# Designing a minibinder for an SMI1/KNR4 family protein

The target is an SMI1/KNR4 family protein from Bacillota, possibly a single domain of it. Its site spans strands, loops and helices, and mixes aromatic, polar and charged side chains. The binder has 68 residues and meets it with two helices.

Target sequence: MDVAYIIDLLRKDDVTLTPGLSTQEITEVEDRYDIHFPPDLRELLMNVLPIGKSFIPWRDTSPQRMGVIWERLNWPLEGMIFDVEQNIFWPSEWGERPTDLQEAIDTCKREFLHVPKLIPIYGHRYIPEQPCEEGNPVFSVYQTDIIVYGESLQEYFKQEFGEKTYEQIDFEAVKTVRFWSDLCS

Starting binder sequence: SEEKMAKLEARRKLKDEFDEIRYEIRDEFEDYVADSDDPDELKEIYEEYLMDMAELNLEFIERLKEIK

Co-folded model of the target and the binder:
């Protein structure tokens, strides 16, 4: 991953950039939110912290900003529960759907504990925490509508802040991520 | 196929549109909360906010069906 290239894309898009997170700040964030940054996201965030409306304010420990971060982290589950309730969402790997709605919701919550966590990058764009390695795909997550937005973190930034089009995504290069890849259409 | 790619682009545009509406609902909610110190009024403001967000989520489902 070429961090200098990503920084140039952000600068050309007039994104406000602040200094990257220190090793101590990374540890504090990971402990606070019970997450583990993949190596490429960790490297990016240690070199630069972009700030703005759709960016994640990882450094800020005010109650308001911590609430924003928790809202972003909870967004995939909350959207999934909504679709369990309102759009008959039920993956086959969960088995037979309970007839009682609350039992269906409880099953969804329990199964969600076992899927790879999604770490927010920008707006409703997420990178899976697992596998903990470079080159995980970036997904757009909105309720249960899941779309690949990039083969990797760098390819995502080329698309969001550069000139890469969706047609230029090399879908054969996209890693399979347990559970989440099965929801992509 | 060209049809599959067009549907994917339409889904991406739909998400951008709904993000903007969601920000507007949140901004309005925050303005109403800032203008109130009555617990009963604050409860009603929060309930209206939750209703607005649920309606938006239902609309997303319907708009998505039209694309897919």
């Amino acid at each position: 991953m070429d961090v200098a290239y990503i920084i140039d894309l952000l600068r050309k898009d007039d994104v406000t950039l602040t200094p990257g997170l220190s090793t101590q700040e990374i540890t504090e964030v990971e402990d606070r939110y019970d997450i583990h940054f993949p190596p490429d996201l960790r490297e990016l965030l240690m070199n630069v912290l972009p700030i703005g409306k759709s960016f994640i304010p990882w450094r800020d420990t005010s109650p308001q900003r911590m609430g924003v971060i928790w809202e972003r982290l909870n967004w995939p589950l909350e959207g999934m529960i909504f679709d369990v309730e309102q759009n008959i969402f039920w993956p086959s790997e969960w088995g037979e759907r309970p007839t009682d709605l609350q039992e269906a919701i409880d099953t969804c919550k329990r199964e969600f504990l076992h899927v790879p966590k999604l770490i927010p990058i920008y707006g409703h764009r997420y990178i899976p925490e697992q596998p903990c390695e470079e080159g995980n795909p970036v997904f757009s997550v909105y309720q249960t509508d899941i779309i690949v937005y990039g083969e990797s973190l760098q390819e995502y930034f080329k698309q969001e802040f550069g000139e890469k089009t969706y047609e230029q995504i090399d879908f054969e290069a996209v890693k399979t991520v347990r559970f989440w890849s099965d929801l992509c259409s | 196929s060209e049809e599959k790619m067009a549907k994917l682009e339409a889904r991406r545009k739909l998400k951008d549109e709904f993000d903007e509406i969601r920000y507007e609902i949140r901004d309005e909610f925050e303005d109403y909360v800032a203008d109130s110190d009555d617990p009963d009024e604050l409860k009603e403001i929060y309930e209206e906010y939750l209703m607005d967000m649920a309606e938006l989520n239902l609309e997303f489902i319907e708009r998505l069906k039209e694309i897919k």

None of these binders was made or assayed; structures and outcomes alike are computed. All mutations are in the binder, and each variant is built from and compared with the running best, initially the starting design.

## The first helix and the target's strands

What does R12->N/Y23->Q do to the starting design?

Prediction: Computed binding goes down sharply. Binder R12 originally rests against target Y149 and Y166, while binder Y23 touches target K53 and hydrogen-bonds to S54. The smaller amides may cover these surfaces poorly, but the variant cannot be placed reliably, so its contacts are unknown.

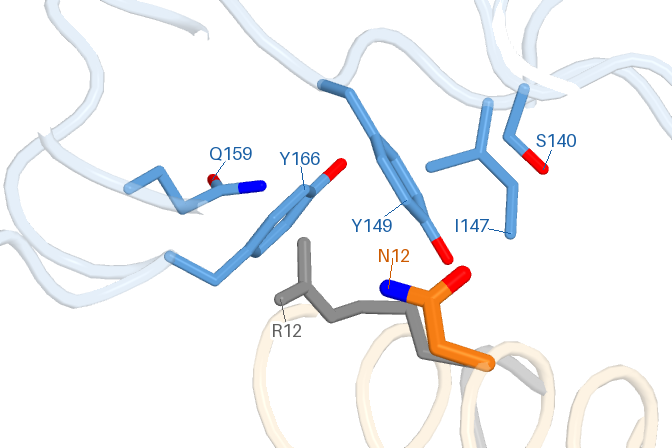
R12->N overlaid on the earlier pose near target Y149 and Y166, with the old side chain gray, the new one orange and target residues blue. Each close-up shows one of several predicted models, with close polar atoms joined by dashes; the description keeps to bonds found in a majority of the models.

How does K15->Q/D19->Q fare?

Prediction: The pair is computed to be favorable and becomes the running best. Binder Q15 gives up lysine's salt bridge to target D145 but hydrogen-bonds to target H124, S140 and D145. Binder Q19 rests on target H124, losing aspartate's bonds to H124 and R125. Neutral amides, which both donate and accept hydrogen bonds, may suit this patch better than charges.

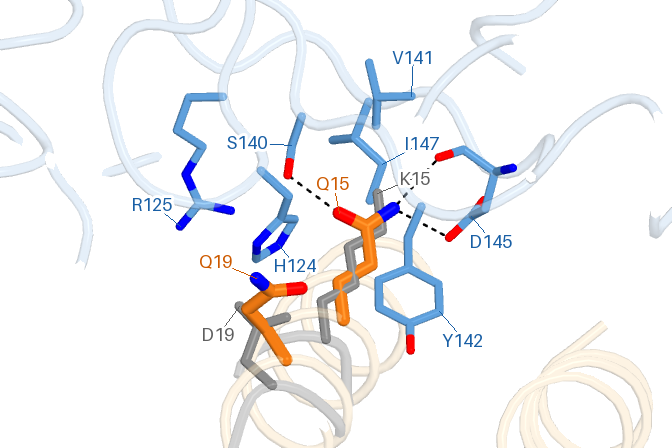
K15->Q/D19->Q beside target H124, R125, S140 and D145.

## Both helices around target Y142

What follows from R22->Q/N57->Y?

Prediction: The calculation disfavors it. Binder Q22 keeps arginine's contact with target W75 but loses Y142. Binder Y57 adds packing against target W75 and a hydrogen bond to E78, so extra contacts alone do not ensure a gain.

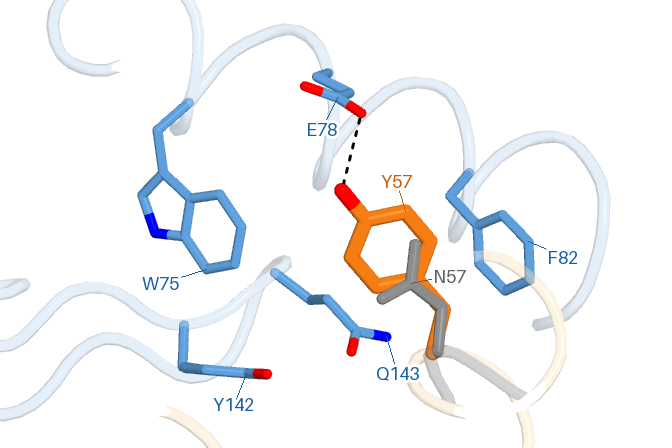
N57->Y among target W75, E78, F82 and Q143.

What is the effect of L8->E/Q19->F/F60->L?

Prediction: It is computed to be strongly unfavorable. Binder E8 hydrogen-bonds to target Y166, and binder F19 spreads across target S54, G123, H124 and Y142. Binder L60 keeps target Y142 but loses Q143 and D145. Losing that ring's coverage may be costly, though either other mutation could contribute.

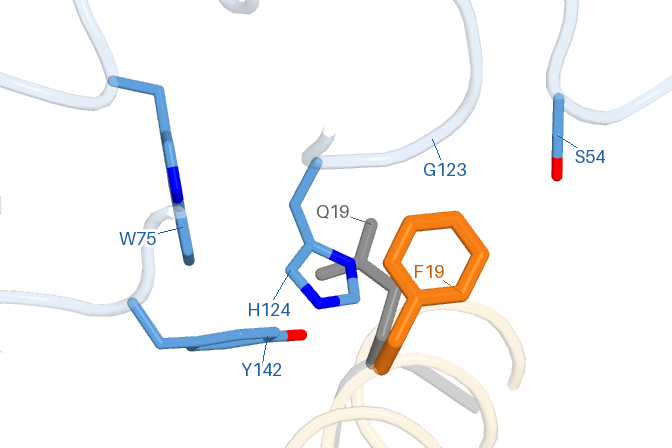
Q19->F near target S54, G123, H124 and Y142.

How does Q15->S/F60->E/L64->T compare?

Prediction: Computed binding falls steeply, and no dependable complex emerges. All three original residues touch target D145. Serine may be too short for glutamine's hydrogen bonds, and glutamate would bring a negative charge near that aspartate.

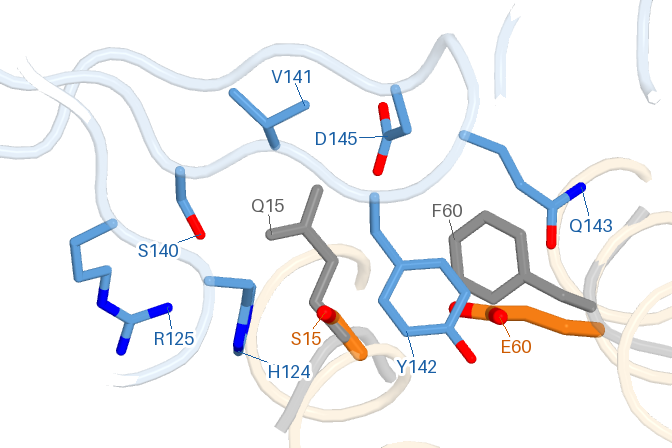
Q15->S/F60->E overlaid on the earlier pose near target S140, Y142 and D145.

## Along the first helix and its neighbors

What happens with R11->L/R26->N?

Prediction: The calculation strongly disfavors it, leaving the binder's placement uncertain. In the running best, binder R11 and R26 form salt bridges with target D145 and E71, respectively, and R11 also hydrogen-bonds to the target backbone. Neither replacement is charged, and leucine's side chain cannot hydrogen-bond, which may explain the loss.

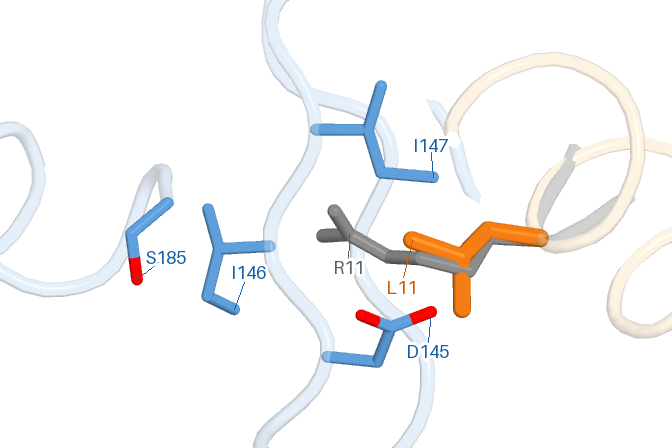
R11->L overlaid on the earlier pose near target D145, I146, I147 and S185.

Where does R12->E/E30->D/F60->N lead?

Prediction: Computed binding goes down a long way, with no trustworthy pose. Binder R12 had covered target I147, Y149 and Y166, and binder F60 target Y142, Q143 and D145; binder E30 had no steady partner. Shorter polar groups at 12 and 60 probably replace that packing poorly.

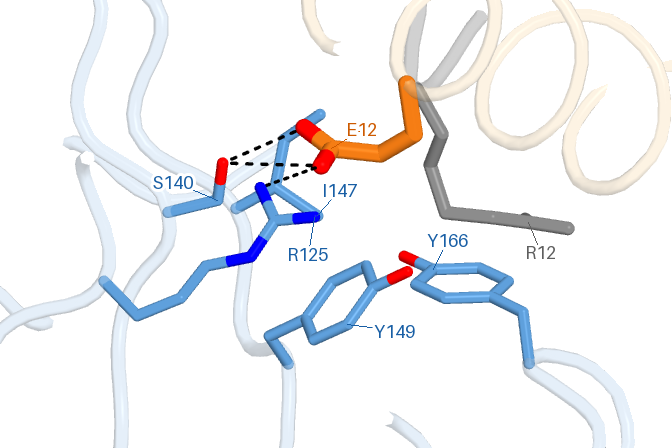
R12->E near target I147, Y149 and Y166.

What does R26->Q/L56->R change?

Prediction: Computed binding is about level, and the running best stays. Binder Q26 replaces the salt bridge to target E71 with a hydrogen bond, suggesting that this charge is dispensable. Binder L56 only grazes target Y142, and R56 finds no lasting partner.

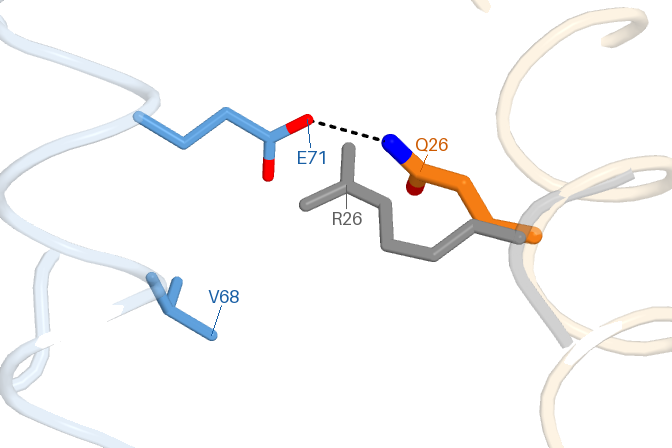
R26->Q beside target V68 and E71.

How does R12->L/F18->A turn out?

Prediction: It is computed to be roughly neutral and is not kept. Binder L12 still lies against target Y149 and Y166, and binder A18 still touches target Y142. Neither the charge at 12 nor the ring at 18 seems essential in this combination.

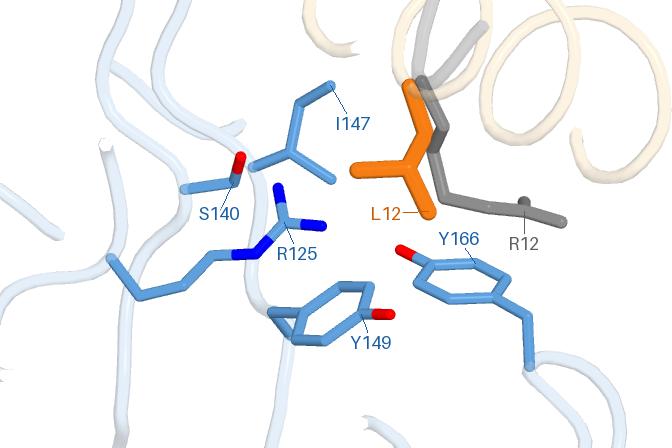
R12->L near target I147, Y149 and Y166.

What comes of R12->D/Q15->Y/L58->Y?

Prediction: It is strongly disfavored by the calculation, and the binding geometry is unresolved. Aspartate may fit poorly against target I147 and Y149, while tyrosine at 15 may crowd the space where glutamine bonds to target S140 and D145. Binder L58's packing against target F82 and Q86 could also be disturbed.

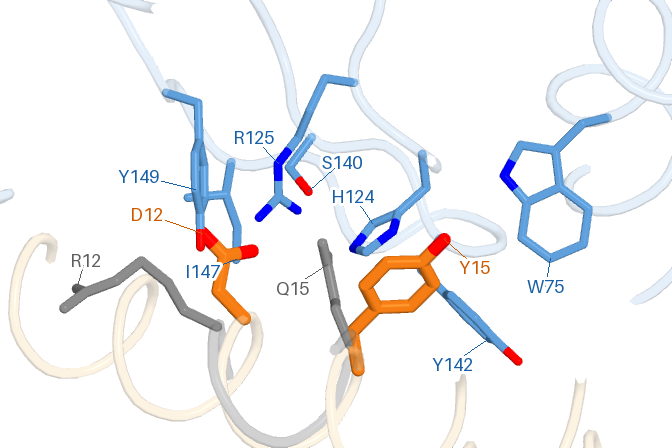
R12->D/Q15->Y overlaid on the earlier pose near target H124, S140, I147 and Y149.

How does D16->Q/F60->L fare?

Prediction: Computed binding drops greatly, and the new contacts cannot be assigned. Binder D16 had formed a salt bridge with target R125 and a hydrogen bond with H124. Removing its charge, along with the ring that spans target Y142, Q143 and D145, plausibly weakens both helices' hold.

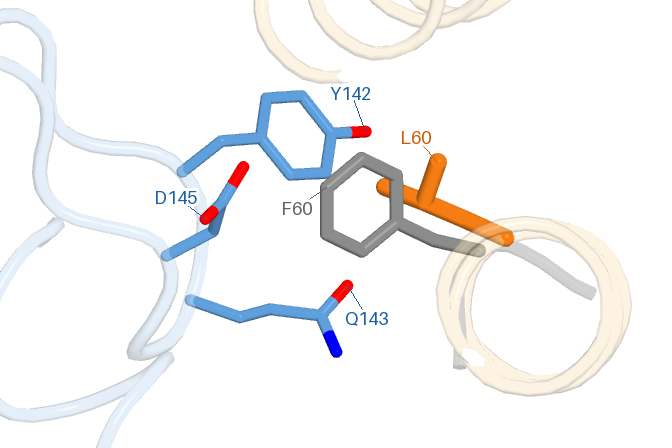
F60->L overlaid on the earlier pose near target Y142, Q143 and D145.

## The target's helices and the I147 patch

What is the result of L8->M/Y23->W/N57->T?

Prediction: It is computed to be unfavorable. Binder M8 gains contact with target F171, but binder W23 loses the hydrogen bond to target S54, and binder T57 the backbone hydrogen bond to target Q143. Binder R12 also sits near the like-charged target R125. These polar costs may outweigh the added packing.

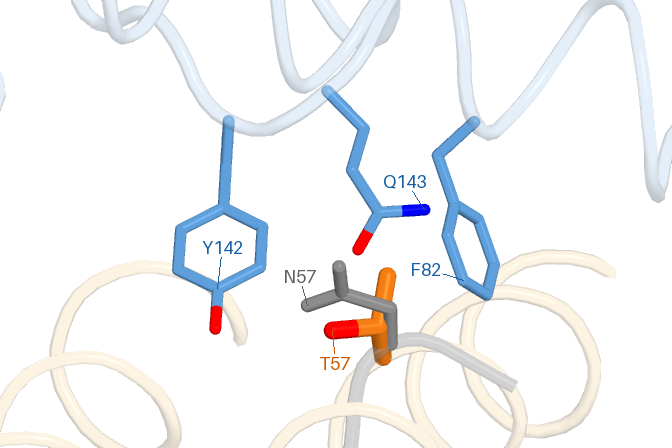
N57->T beside target F82, Y142 and Q143.

What does R12->I/A54->F/I61->Q do?

Prediction: Computed binding is essentially unchanged, so the running best stands. Binder I12 keeps arginine's packing partners, and binder F54 covers target F82 and Q86, where alanine only brushed F82. Binder Q61 trades packing on those same residues for hydrogen bonds to target D83 and Q143. Gains and losses may cancel.

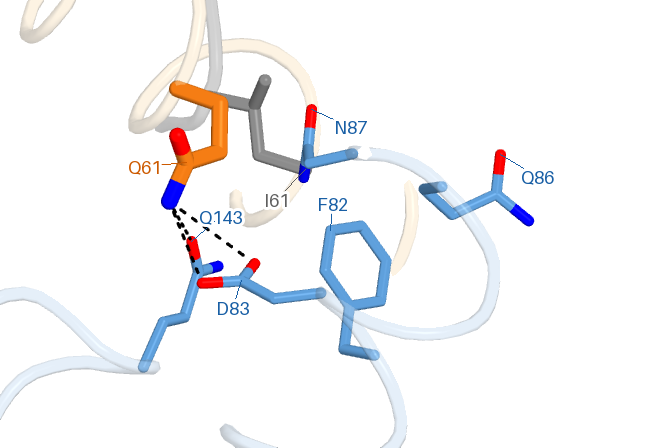
I61->Q among target F82, D83, N87 and Q143.

How does R12->L/R22->Q/N57->Y compare?

Prediction: The calculation shows no clear preference, and the variant is set aside. Binder L12 preserves arginine's packing, binder Y57 reaches target W75, and binder Q22 hydrogen-bonds to target Y142. Because R22->Q/N57->Y alone is unfavorable, leucine at 12 appears to help in this background.

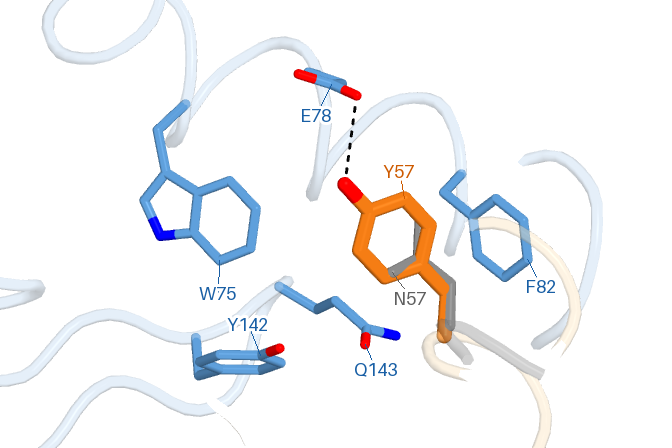
N57->Y near target W75, F82, Y142 and Q143.

What happens with R12->I/Q19->T/R22->Q?

Prediction: Computed binding goes up, and this becomes the running best. Binder I12 lies against target I147 and Y149, leaving target Y166, which binder E9 now touches. Binder T19 adds a hydrogen bond to target H124. Binder Q22 bonds to that histidine too, keeping target W75 but losing Y142. Nonpolar packing and neutral hydrogen bonds may both help, though no single mutation can be credited.

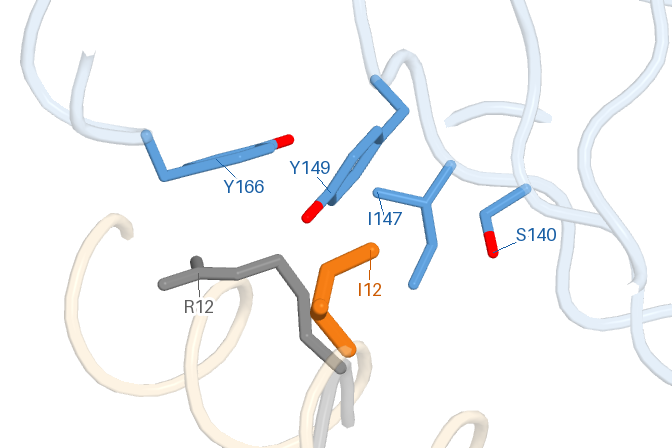
R12->I near target I147, Y149 and Y166.

What follows from R26->F/E30->Q/N57->R?

Prediction: Computed binding holds about steady, and the mutations are not carried forward. Binder F26 trades the salt bridge to target E71 for broader packing over G67, V68 and E71. Binder Q30 swaps a salt bridge to target R65 for a hydrogen bond to the Q64 backbone, and binder R57 reaches target W75. The new contacts may offset the lost charge pairs.

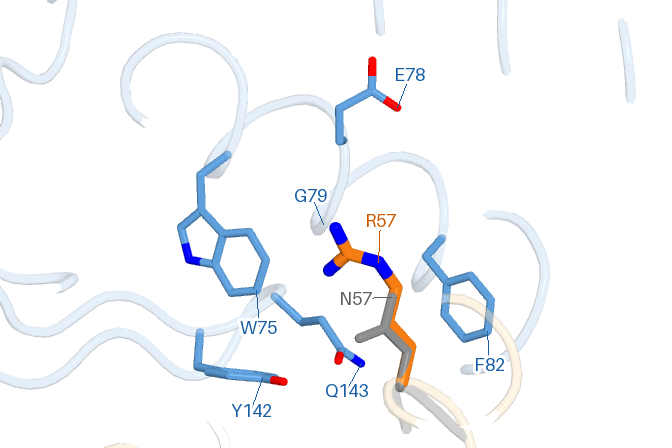
N57->R among target W75, E78, F82 and Q143.

## The whole interface

The best design by prediction differs from the start by R12->I/K15->Q/D19->T/R22->Q, and its interface is modelled with confidence.

Final binder sequence: SEEKMAKLEARIKLQDEFTEIQYEIRDEFEDYVADSDDPDELKEIYEEYLMDMAELNLEFIERLKEIK

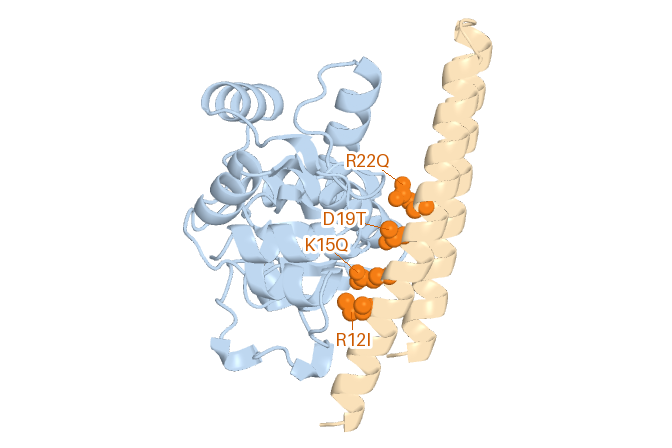
The final complex, with the target pale blue, the binder pale orange and side chains that differ from the start as orange spheres.

The predictions favor neutral hydrogen-bonding side chains at the center: binder Q15 facing target S140 and D145, and binder T19 and Q22 facing target H124. At binder position 12, they favor isoleucine or leucine against target I147 and Y149. These preferences are inferred mostly from combined mutations.

They also favor keeping binder F60 across target Y142, Q143 and D145, binder R11 paired with target D145, binder D16 paired with target R125, and binder Y23 beside target K53 and S54. Binder positions 18, 26, 54, 56 and 61 each tolerate at least one replacement.

The changes to avoid are those found only in strongly disfavored variants, notably asparagine or an acid at 12, serine or tyrosine at 15, phenylalanine at 19, loss of charge at 11 or 16, and loss of the aromatic ring at 60.